The target is a NIPSNAP family protein from an Oscillospiraceae bacterium: MMYEVRIYRAKEGKFDKICNRFSDGTLRIFEKLNIEVTDFWIDKNKGVLVYVCKFDDIADQAKKWGLFSGDPEWKDLKMKSEENGPLLESIESFNMERAPFFNSK

The starting binder is a nanobody, numbered sequentially along its chain: QVQLVESGGGLVQAGGSLRLSCAASGRTSDIAYMGWFRQAPGKEREFVAAISWESGKTYYADSVKGRFTISRDNAKNTVYLQMNSLKPEDTAVYYCAAYGGYVYSSGNDNLMYWGQGTQVTVSS

Modelled complex:
């Protein structure tokens, strides 16, 4: 069992667009591909969103991101959402495990 | 960016062997794992094997366990796929893949990098 934390930093003026891209399509595509998102947070003032994906292991992660990368619905969504320029300044990703000193539900 | 170049594909008879190579270049310090996917005509791209860059731990699809071996040469930033006991159903374009680690500052939203693919054809 493994988790991946993703931290997105939006370009100036693009935060609402990246949030809309998630709500209008990306989360549905994640559901279609069985990419489980366990948590999702935003900081509207700093233009940051953070979400956590759950995977069985590295092979599951590789398979699912590989499928996502090639998904025609995602390619179309990304192209349309970025017709006026890229939305993101950066993405950070960390592979993680549950901390043994903390029990979460 | 990371660039991936595959080699070693070809035509082989059933029961035979091939060894694929994938060399990574560019910003390779952020790679978390490398691996192989394949895509047969009319099918979805499927996972074959992966190796963790840091630990060297290997992962395999059930359909290739015991027949394929993934390995790495960190000095050359290269991964290998040794394919033994090949079957006609192994016929596909094999793609090298790399997952770009934990820092990213370009437009690659899924952090996956792909090679252009190499054809493997297994004749019966």
């Amino acid at each position: 069992m493994m988790y991946e934390v993703r931290i997105y930093r939006a370009k100036e003026g693009k935060f609402d667009k990246i949030c809309n891209r998630f709500s209008d399509g990306t989360l549905r595509i994640f559901e279609k591909l069985n990419i489980e998102v366990t948590d999702f947070w935003i900081d509207k003032n700093k233009g940051v969103l953070v979400y956590v994906c759950k995977f069985d292991d590295i092979a599951d992660q590789a398979k699912k991101w590989g499928l996502f990368s090639g998904d025609p619905e995602w390619k179309d969504l990304k192209m349309k959402s970025e017709e006026n320029g890229p939305l993101l300044e950066s993405i950070e990703s960390f592979n993680m495990e549950r901390a043994p000193f903390f029990n979460s539900k | 960016q990371v660039q991936l170049v595959e080699s070693g594909g070809g035509l082989v008879q059933a029961g035979g062997s091939l060894r694929l190579s994938c060399a990574a270049s560019g910003r390779t310090s952020d790679i978390a794992y490398m691996g192989w996917f394949r895509q047969a005509p009319g099918k979805e791209r499927e996972f074959v094997a992966a190796i963790s860059w840091e630990s060297g731990k290997t992962y395999y699809a059930d359909s290739v366990k015991g027949r394929f071996t993934i390995s790495r040469d960190n000095a050359k930033n290269t991964v290998y796929l040794q394919m033994n006991s090949l079957k006609p159903e192994d016929t596909a374009v094999y793609y090298c893949a790399a997952y770009g680690g934990y820092v990213y500052s370009s437009g690659n939203d899924n952090l996956m990098y792909w090679g252009q693919g190499t054809q493997v054809t297994v004749s019966s």

The site spans target helices and strands. On the helical side, the binder's Tyr33, Phe37, Phe47 and Tyr59 cover the target's Ile58, Ala59, Ala62 and Lys63. The binder's long CDR3 loop reaches target strand residues such as Arg6, Ile91 and Ser93, along with nearby helices. All structures and binding changes here are computed predictions, unconfirmed by measurement. Each candidate is built from, and compared with, the best design so far, called the parent. Replacements always refer to the binder.

What do Tyr33Val, Tyr104Leu, Asp109Phe and Leu111Asp do together? They come out about level in the prediction, so the parent stays. The binder shifts, and Phe109 trades salt bridges to target Arg21 and Lys78 for packing against Phe30, Trp65 and Phe68. Asp111 finds no steady partner, and Val33 loses a hydrogen bond. The new aromatic packing may offset these losses.

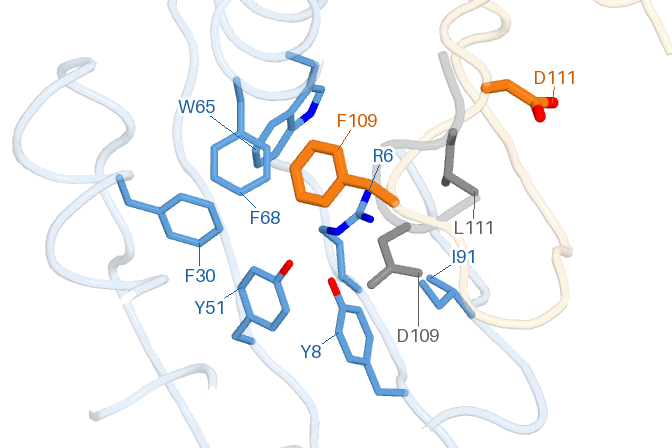
Asp109Phe and Leu111Asp near target Arg6, Phe30, Trp65 and Phe68, with old side chains gray, new ones orange and target residues blue. The close-ups each come from a single predicted structure, whose polar contacts are dashed; only those that persist from model to model count as bonds in the text.

What about Ser105Asn, in CDR3? It comes out ahead in the prediction and becomes the parent. Serine only grazes target Glu89, whereas asparagine pairs backbone to backbone with it and hydrogen-bonds to target Lys11. The longer polar side chain probably helps fasten the loop along the strand.

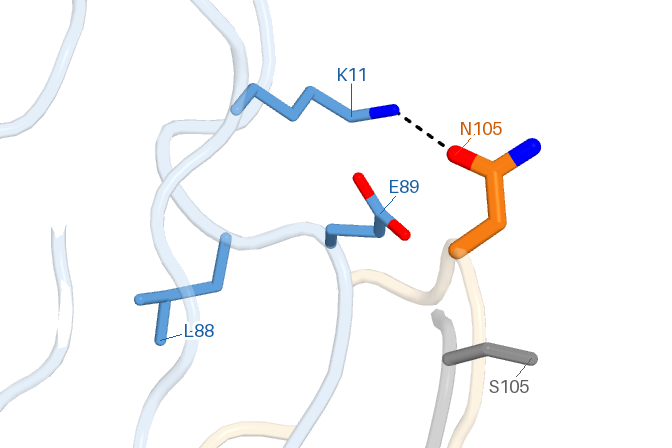
Ser105Asn near target Lys11 and Glu89, with the old binder laid onto the new pose.

How do Gly107Thr and Asp109Glu fare? The prediction puts them behind. Both positions keep their contacts, including the salt bridges from 109 to target Arg21 and Lys78. However, the binder's Val103, Tyr104 and Asn110 each lose some packing, suggesting that the extra bulk unsettles the loop.

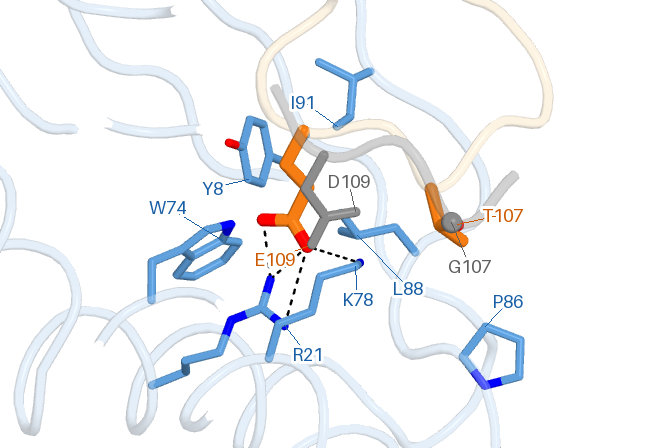
Gly107Thr and Asp109Glu near target Arg21, Trp74 and Lys78.

What follows from Tyr33Ile, Tyr59Phe, Asp109Tyr and Met112His? This candidate falls far behind in the prediction. The replacements remove the charge that pairs with target Arg21 and Lys78 and alter side chains resting on target Ile58, Ala62 and Trp65. No reliable pose emerges, so new contacts cannot explain the result.

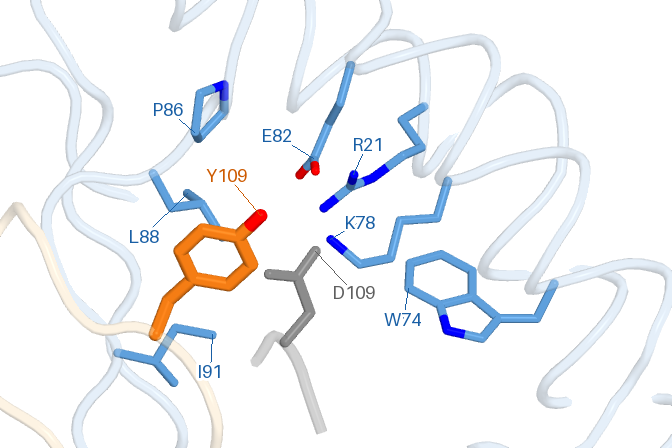
Asp109Tyr near target Arg21, Trp74 and Lys78, with the variant laid onto the earlier design's pose.

Where do Tyr102Phe and Leu111Ser lead? They come out behind in the prediction. Phe102 still lies against target Glu92 but leaves Ser90. Leucine at 111 packs against target Arg6 and Ile91, while the small, polar serine holds neither, a plausible cost.

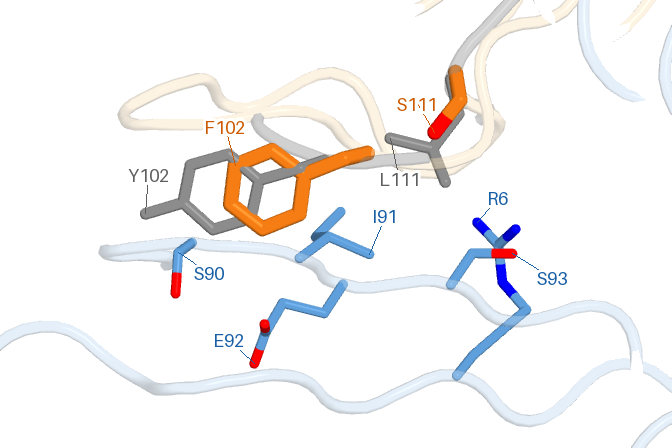
Tyr102Phe and Leu111Ser near target Arg6, Ser90, Ile91 and Glu92.

What happens with Gly101Val, Tyr104Arg, Asn105Asp and Asn110Asp? The set moves ahead in the prediction and is carried forward. Arg104 forms a salt bridge with target Glu89, and Asp105 forms one with Lys11. Asp110 gives up a backbone hydrogen bond to target Arg6 but adds a hydrogen bond to Trp74, while Val101 keeps the backbone pairing with target Ser93. Complementary charges probably help, though no replacement can be credited alone.

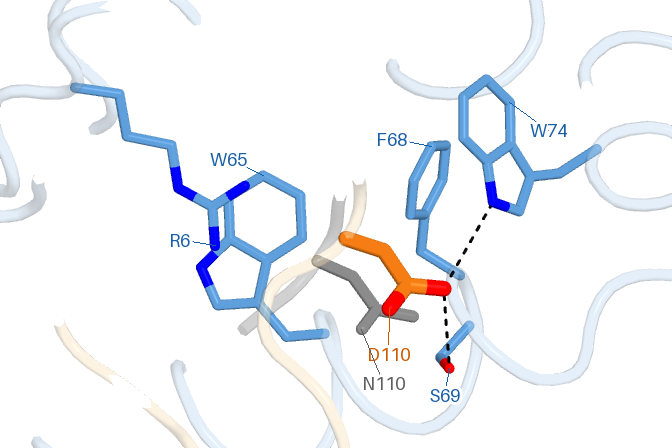
Asn110Asp near target Arg6, Phe68, Ser69 and Trp74.

How does the binder take Tyr33Ile, Tyr59Phe, Asp109Ala and Asp110Ile? It ends up far behind in the prediction. Positions 33 and 59 keep their packing, but Ala109 cannot form the salt bridge to target Arg21, and Ile110 loses the hydrogen bonds to target Ser69 and Trp74. Stripping out these polar links is the likeliest cause.

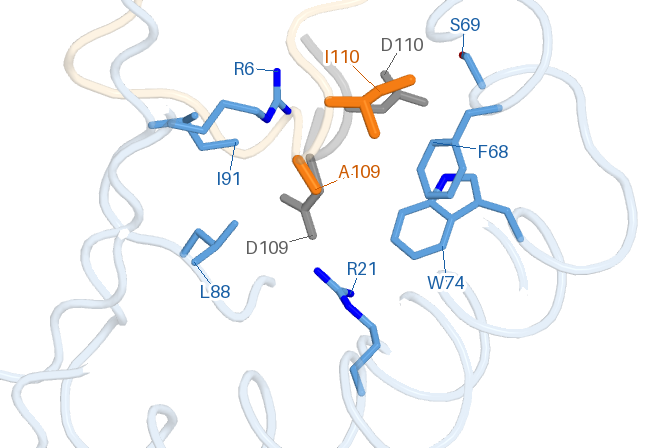
Asp109Ala and Asp110Ile near target Arg21, Ser69 and Trp74.

What do Ala32Leu and Val103Met bring? The pair comes out ahead in the prediction, giving a new parent. Leu32, in CDR1, only brushes target Gln61 and Asn95. Met103 keeps valine's backbone pairing with target Ile91 and adds packing against Ser90 and Ile91. Its long, flexible side chain appears to suit the strand's surface.

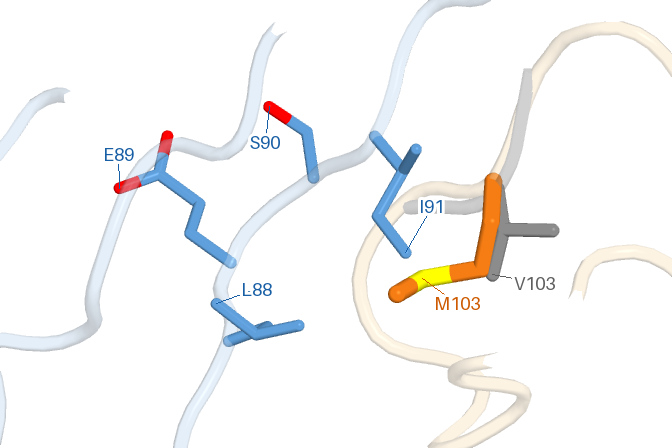
Val103Met near target Ser90 and Ile91.

And Leu32Ile, Tyr59Glu, Val101Leu and Leu111Met? The prediction leaves them far behind. Ile32 remains peripheral, while Glu59 loses packing on target Ile58, Leu101 on Ser93 and Met111 on Arg6. Shape seems to matter even when one nonpolar side chain replaces another, although the new charge at 59 could also contribute.

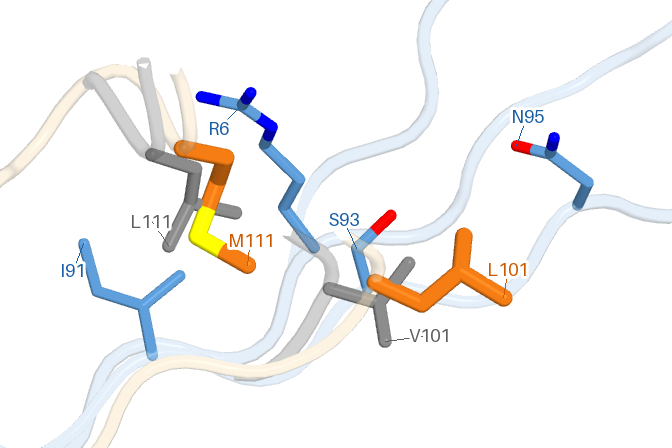
Val101Leu and Leu111Met near target Arg6, Ile91 and Ser93.

What comes of Tyr33Phe, Tyr102Asn, Gly107Ser and Asp110Asn? They land far behind in the prediction. Without a hydroxyl, Phe33 loses the hydrogen bond to the backbone of target Ala62. Asn102 hardly reaches target Glu92, Ser107 drops the backbone bond to Lys78, and Asn110 drops the bond to Trp74. The binder's Asp105 also releases target Lys11 and Glu89, so the damage looks widely spread.

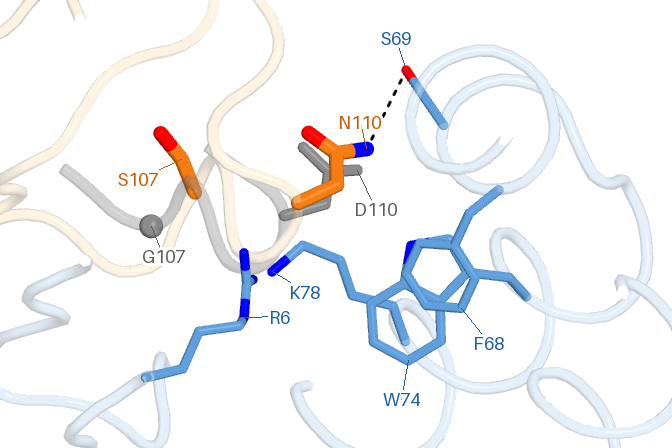
Gly107Ser and Asp110Asn near target Ser69, Trp74 and Lys78.

How do Tyr33Leu, Gly107Glu, Asn108Val and Asp110Leu compare with the parent? They trail far behind in the prediction. The pose shifts, Leu33 loses target Ala62, and Leu110 abandons target Ser69 and Trp74 for Arg6 and Ile91. Glu107 pairs with target Lys78 but sits near the like-charged Glu82. Val108's new packing on the target strand apparently cannot compensate.

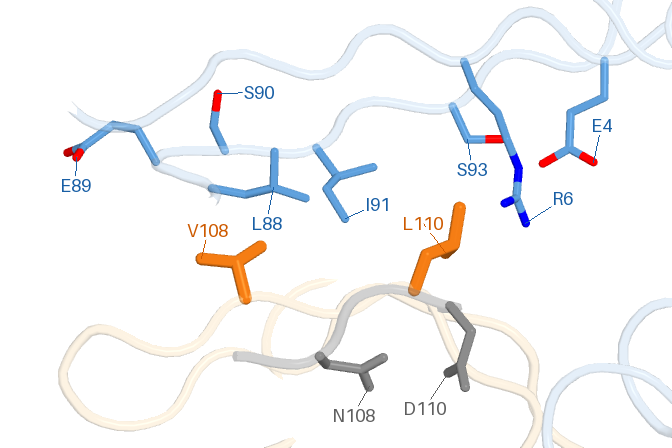
Asn108Val and Asp110Leu near target Arg6, Ser90 and Ile91.

What is the effect of Tyr59Gln, Met103Tyr, Arg104Tyr and Asp109Phe? The candidate comes out far behind in the prediction. Gln59 leaves target Ile58, and Tyr103 loses the backbone pairing with Ile91. Salt bridges to target Glu89, Arg21 and Lys11 all disappear. Three new rings seem a poor exchange for the loop's close fit and charge pairs.

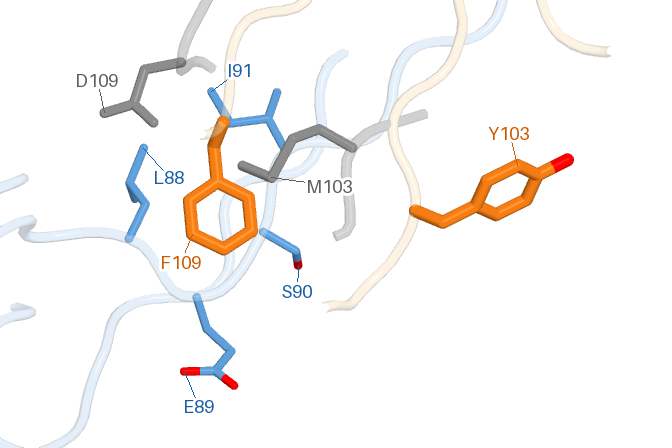
Met103Tyr and Asp109Phe near target Leu88, Glu89, Ser90 and Ile91, with the old binder laid onto the new pose.

What about Tyr102Asn with Asp110Ser? In the prediction, this pair slips behind. Asn102 moves from target Glu92 to Phe94, and the binder's Val101 loses its backbone pairing with target Ser93. Ser110 gains a backbone bond to target Arg6 but loses the hydrogen bonds to Ser69 and Trp74, perhaps because it is too short.

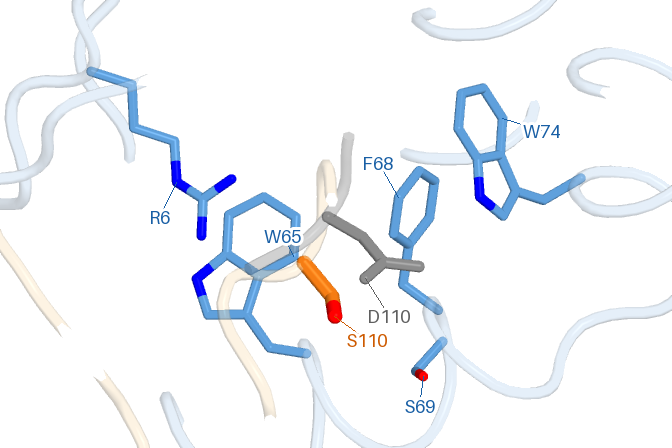
Asp110Ser near target Arg6, Ser69 and Trp74.

Where do Asp30Ser and Met103Val leave the binder? They put it behind in the prediction. Position 30 has no steady target contact either way. Val103 retains the backbone pairing but loses packing on target Ser90 and Ile91, which supports, without proving, a contribution from methionine.

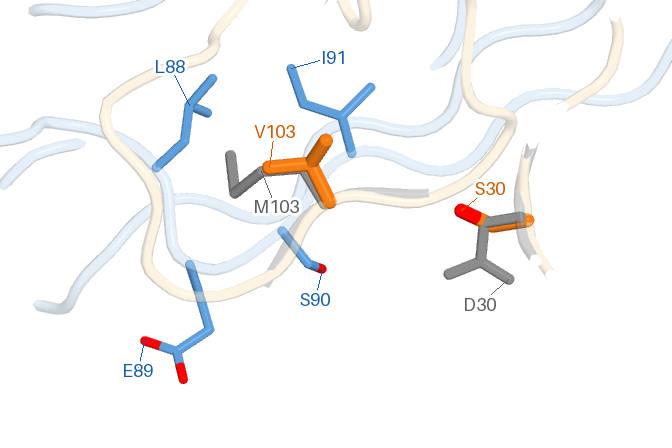
Met103Val near target Ser90 and Ile91.

What does Gly107Ser do alone? It comes out behind in the prediction. The backbone hydrogen bond to target Lys78 disappears, as does the salt bridge between binder Asp105 and target Lys11. Glycine may permit a loop shape that serves both contacts. Threonine keeps the Lys78 bond in an earlier candidate, however, so a side chain does not necessarily break it.

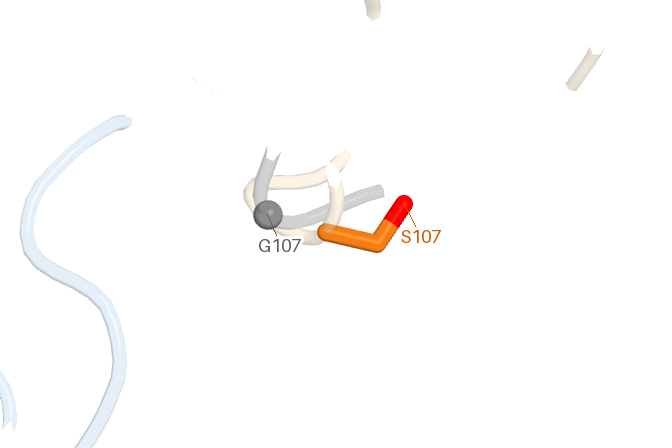
Gly107Ser, with no target residue close enough to be drawn.

How do Tyr33Thr and Leu111Val fare? Together they drop far behind in the prediction. Thr33 loses packing on target Ile58 and the hydrogen bond to Ala62. Val111 leaves target Ile91 and only skims Arg6. Both side chains look too short to fill their places.

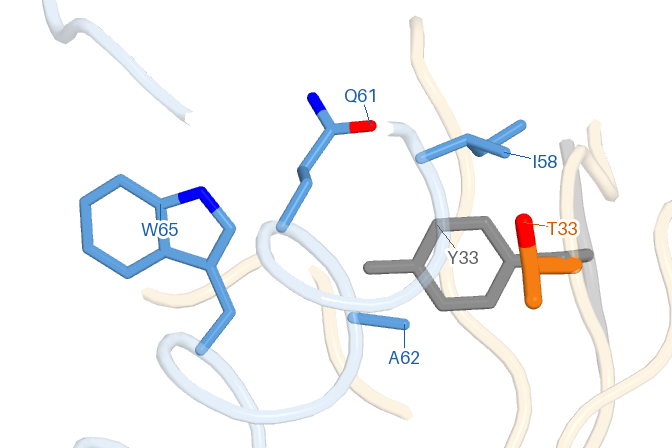
Tyr33Thr near target Ile58 and Ala62.

What happens with Asp110Thr and Leu111Arg? The prediction places them far behind. Thr110 loses the hydrogen bonds to target Ser69 and Trp74. Arg111 gains a salt bridge to target Glu4 but brings positive charge close to Arg6. The pose shifts, and the binder's Tyr99 loses its bonds to target Arg6 and Ser93, so the new charge pair may cost more than it provides.

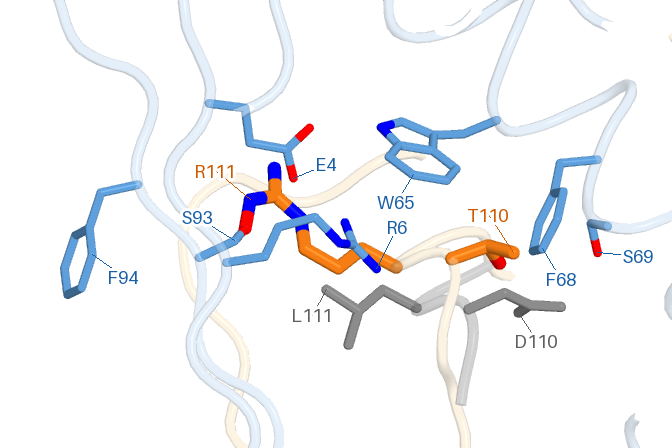
Asp110Thr and Leu111Arg near target Glu4, Arg6, Ser69 and Ser93.

The best design carries Ala32Leu, Gly101Val, Val103Met, Tyr104Arg, Ser105Asp and Asn110Asp. It comes out far ahead of the start in the prediction, with a confidently modelled interface: QVQLVESGGGLVQAGGSLRLSCAASGRTSDILYMGWFRQAPGKEREFVAAISWESGKTYYADSVKGRFTISRDNAKNTVYLQMNSLKPEDTAVYYCAAYGVYMRDSGNDDLMYWGQGTQVTVSS

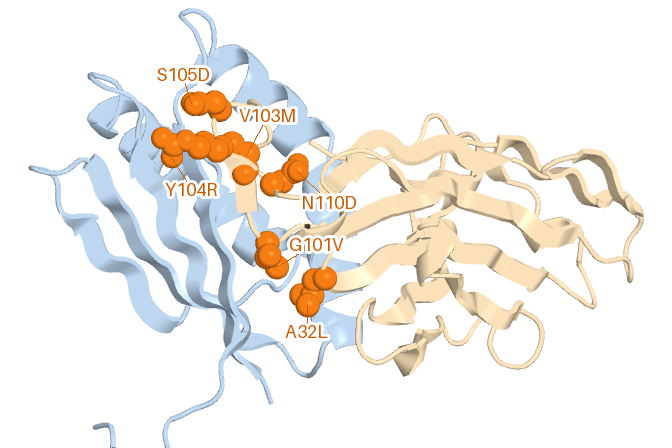
The whole final complex, with the target pale blue, the binder pale orange and side chains that differ from the start as orange spheres.

For this target, the predictions favor a CDR3 that pairs its backbone with the target's strand: binder position 101 with Ser93, 103 with Ile91 and 105 with Glu89. Methionine at 103 adds nonpolar packing, while Arg104, Asp105 and Asp109 complement the target's Glu89, Lys11 and Arg21. The favored loop also has a flexible glycine at 107, an aspartate at 110 to accept hydrogen bonds from target Ser69 and Trp74, and a leucine at 111 against target Arg6 and Ile91.

Aromatic residues carry much of the rest. The binder's Tyr33, Phe37, Phe47, Tyr59 and Trp114 cover the helical face, and its Tyr99 hydrogen-bonds to target Glu4, Arg6 and Ser93, though only 33 and 59 among these are varied.

The predictions argue against serine at 107, losing the acid at 110, and trading the loop's charge pairs for rings. They also generally disfavor smaller side chains at 33 and 111, although one candidate with a shifted pose tolerates both. Most of these preferences come from grouped replacements, so the evidence for any one position is tentative.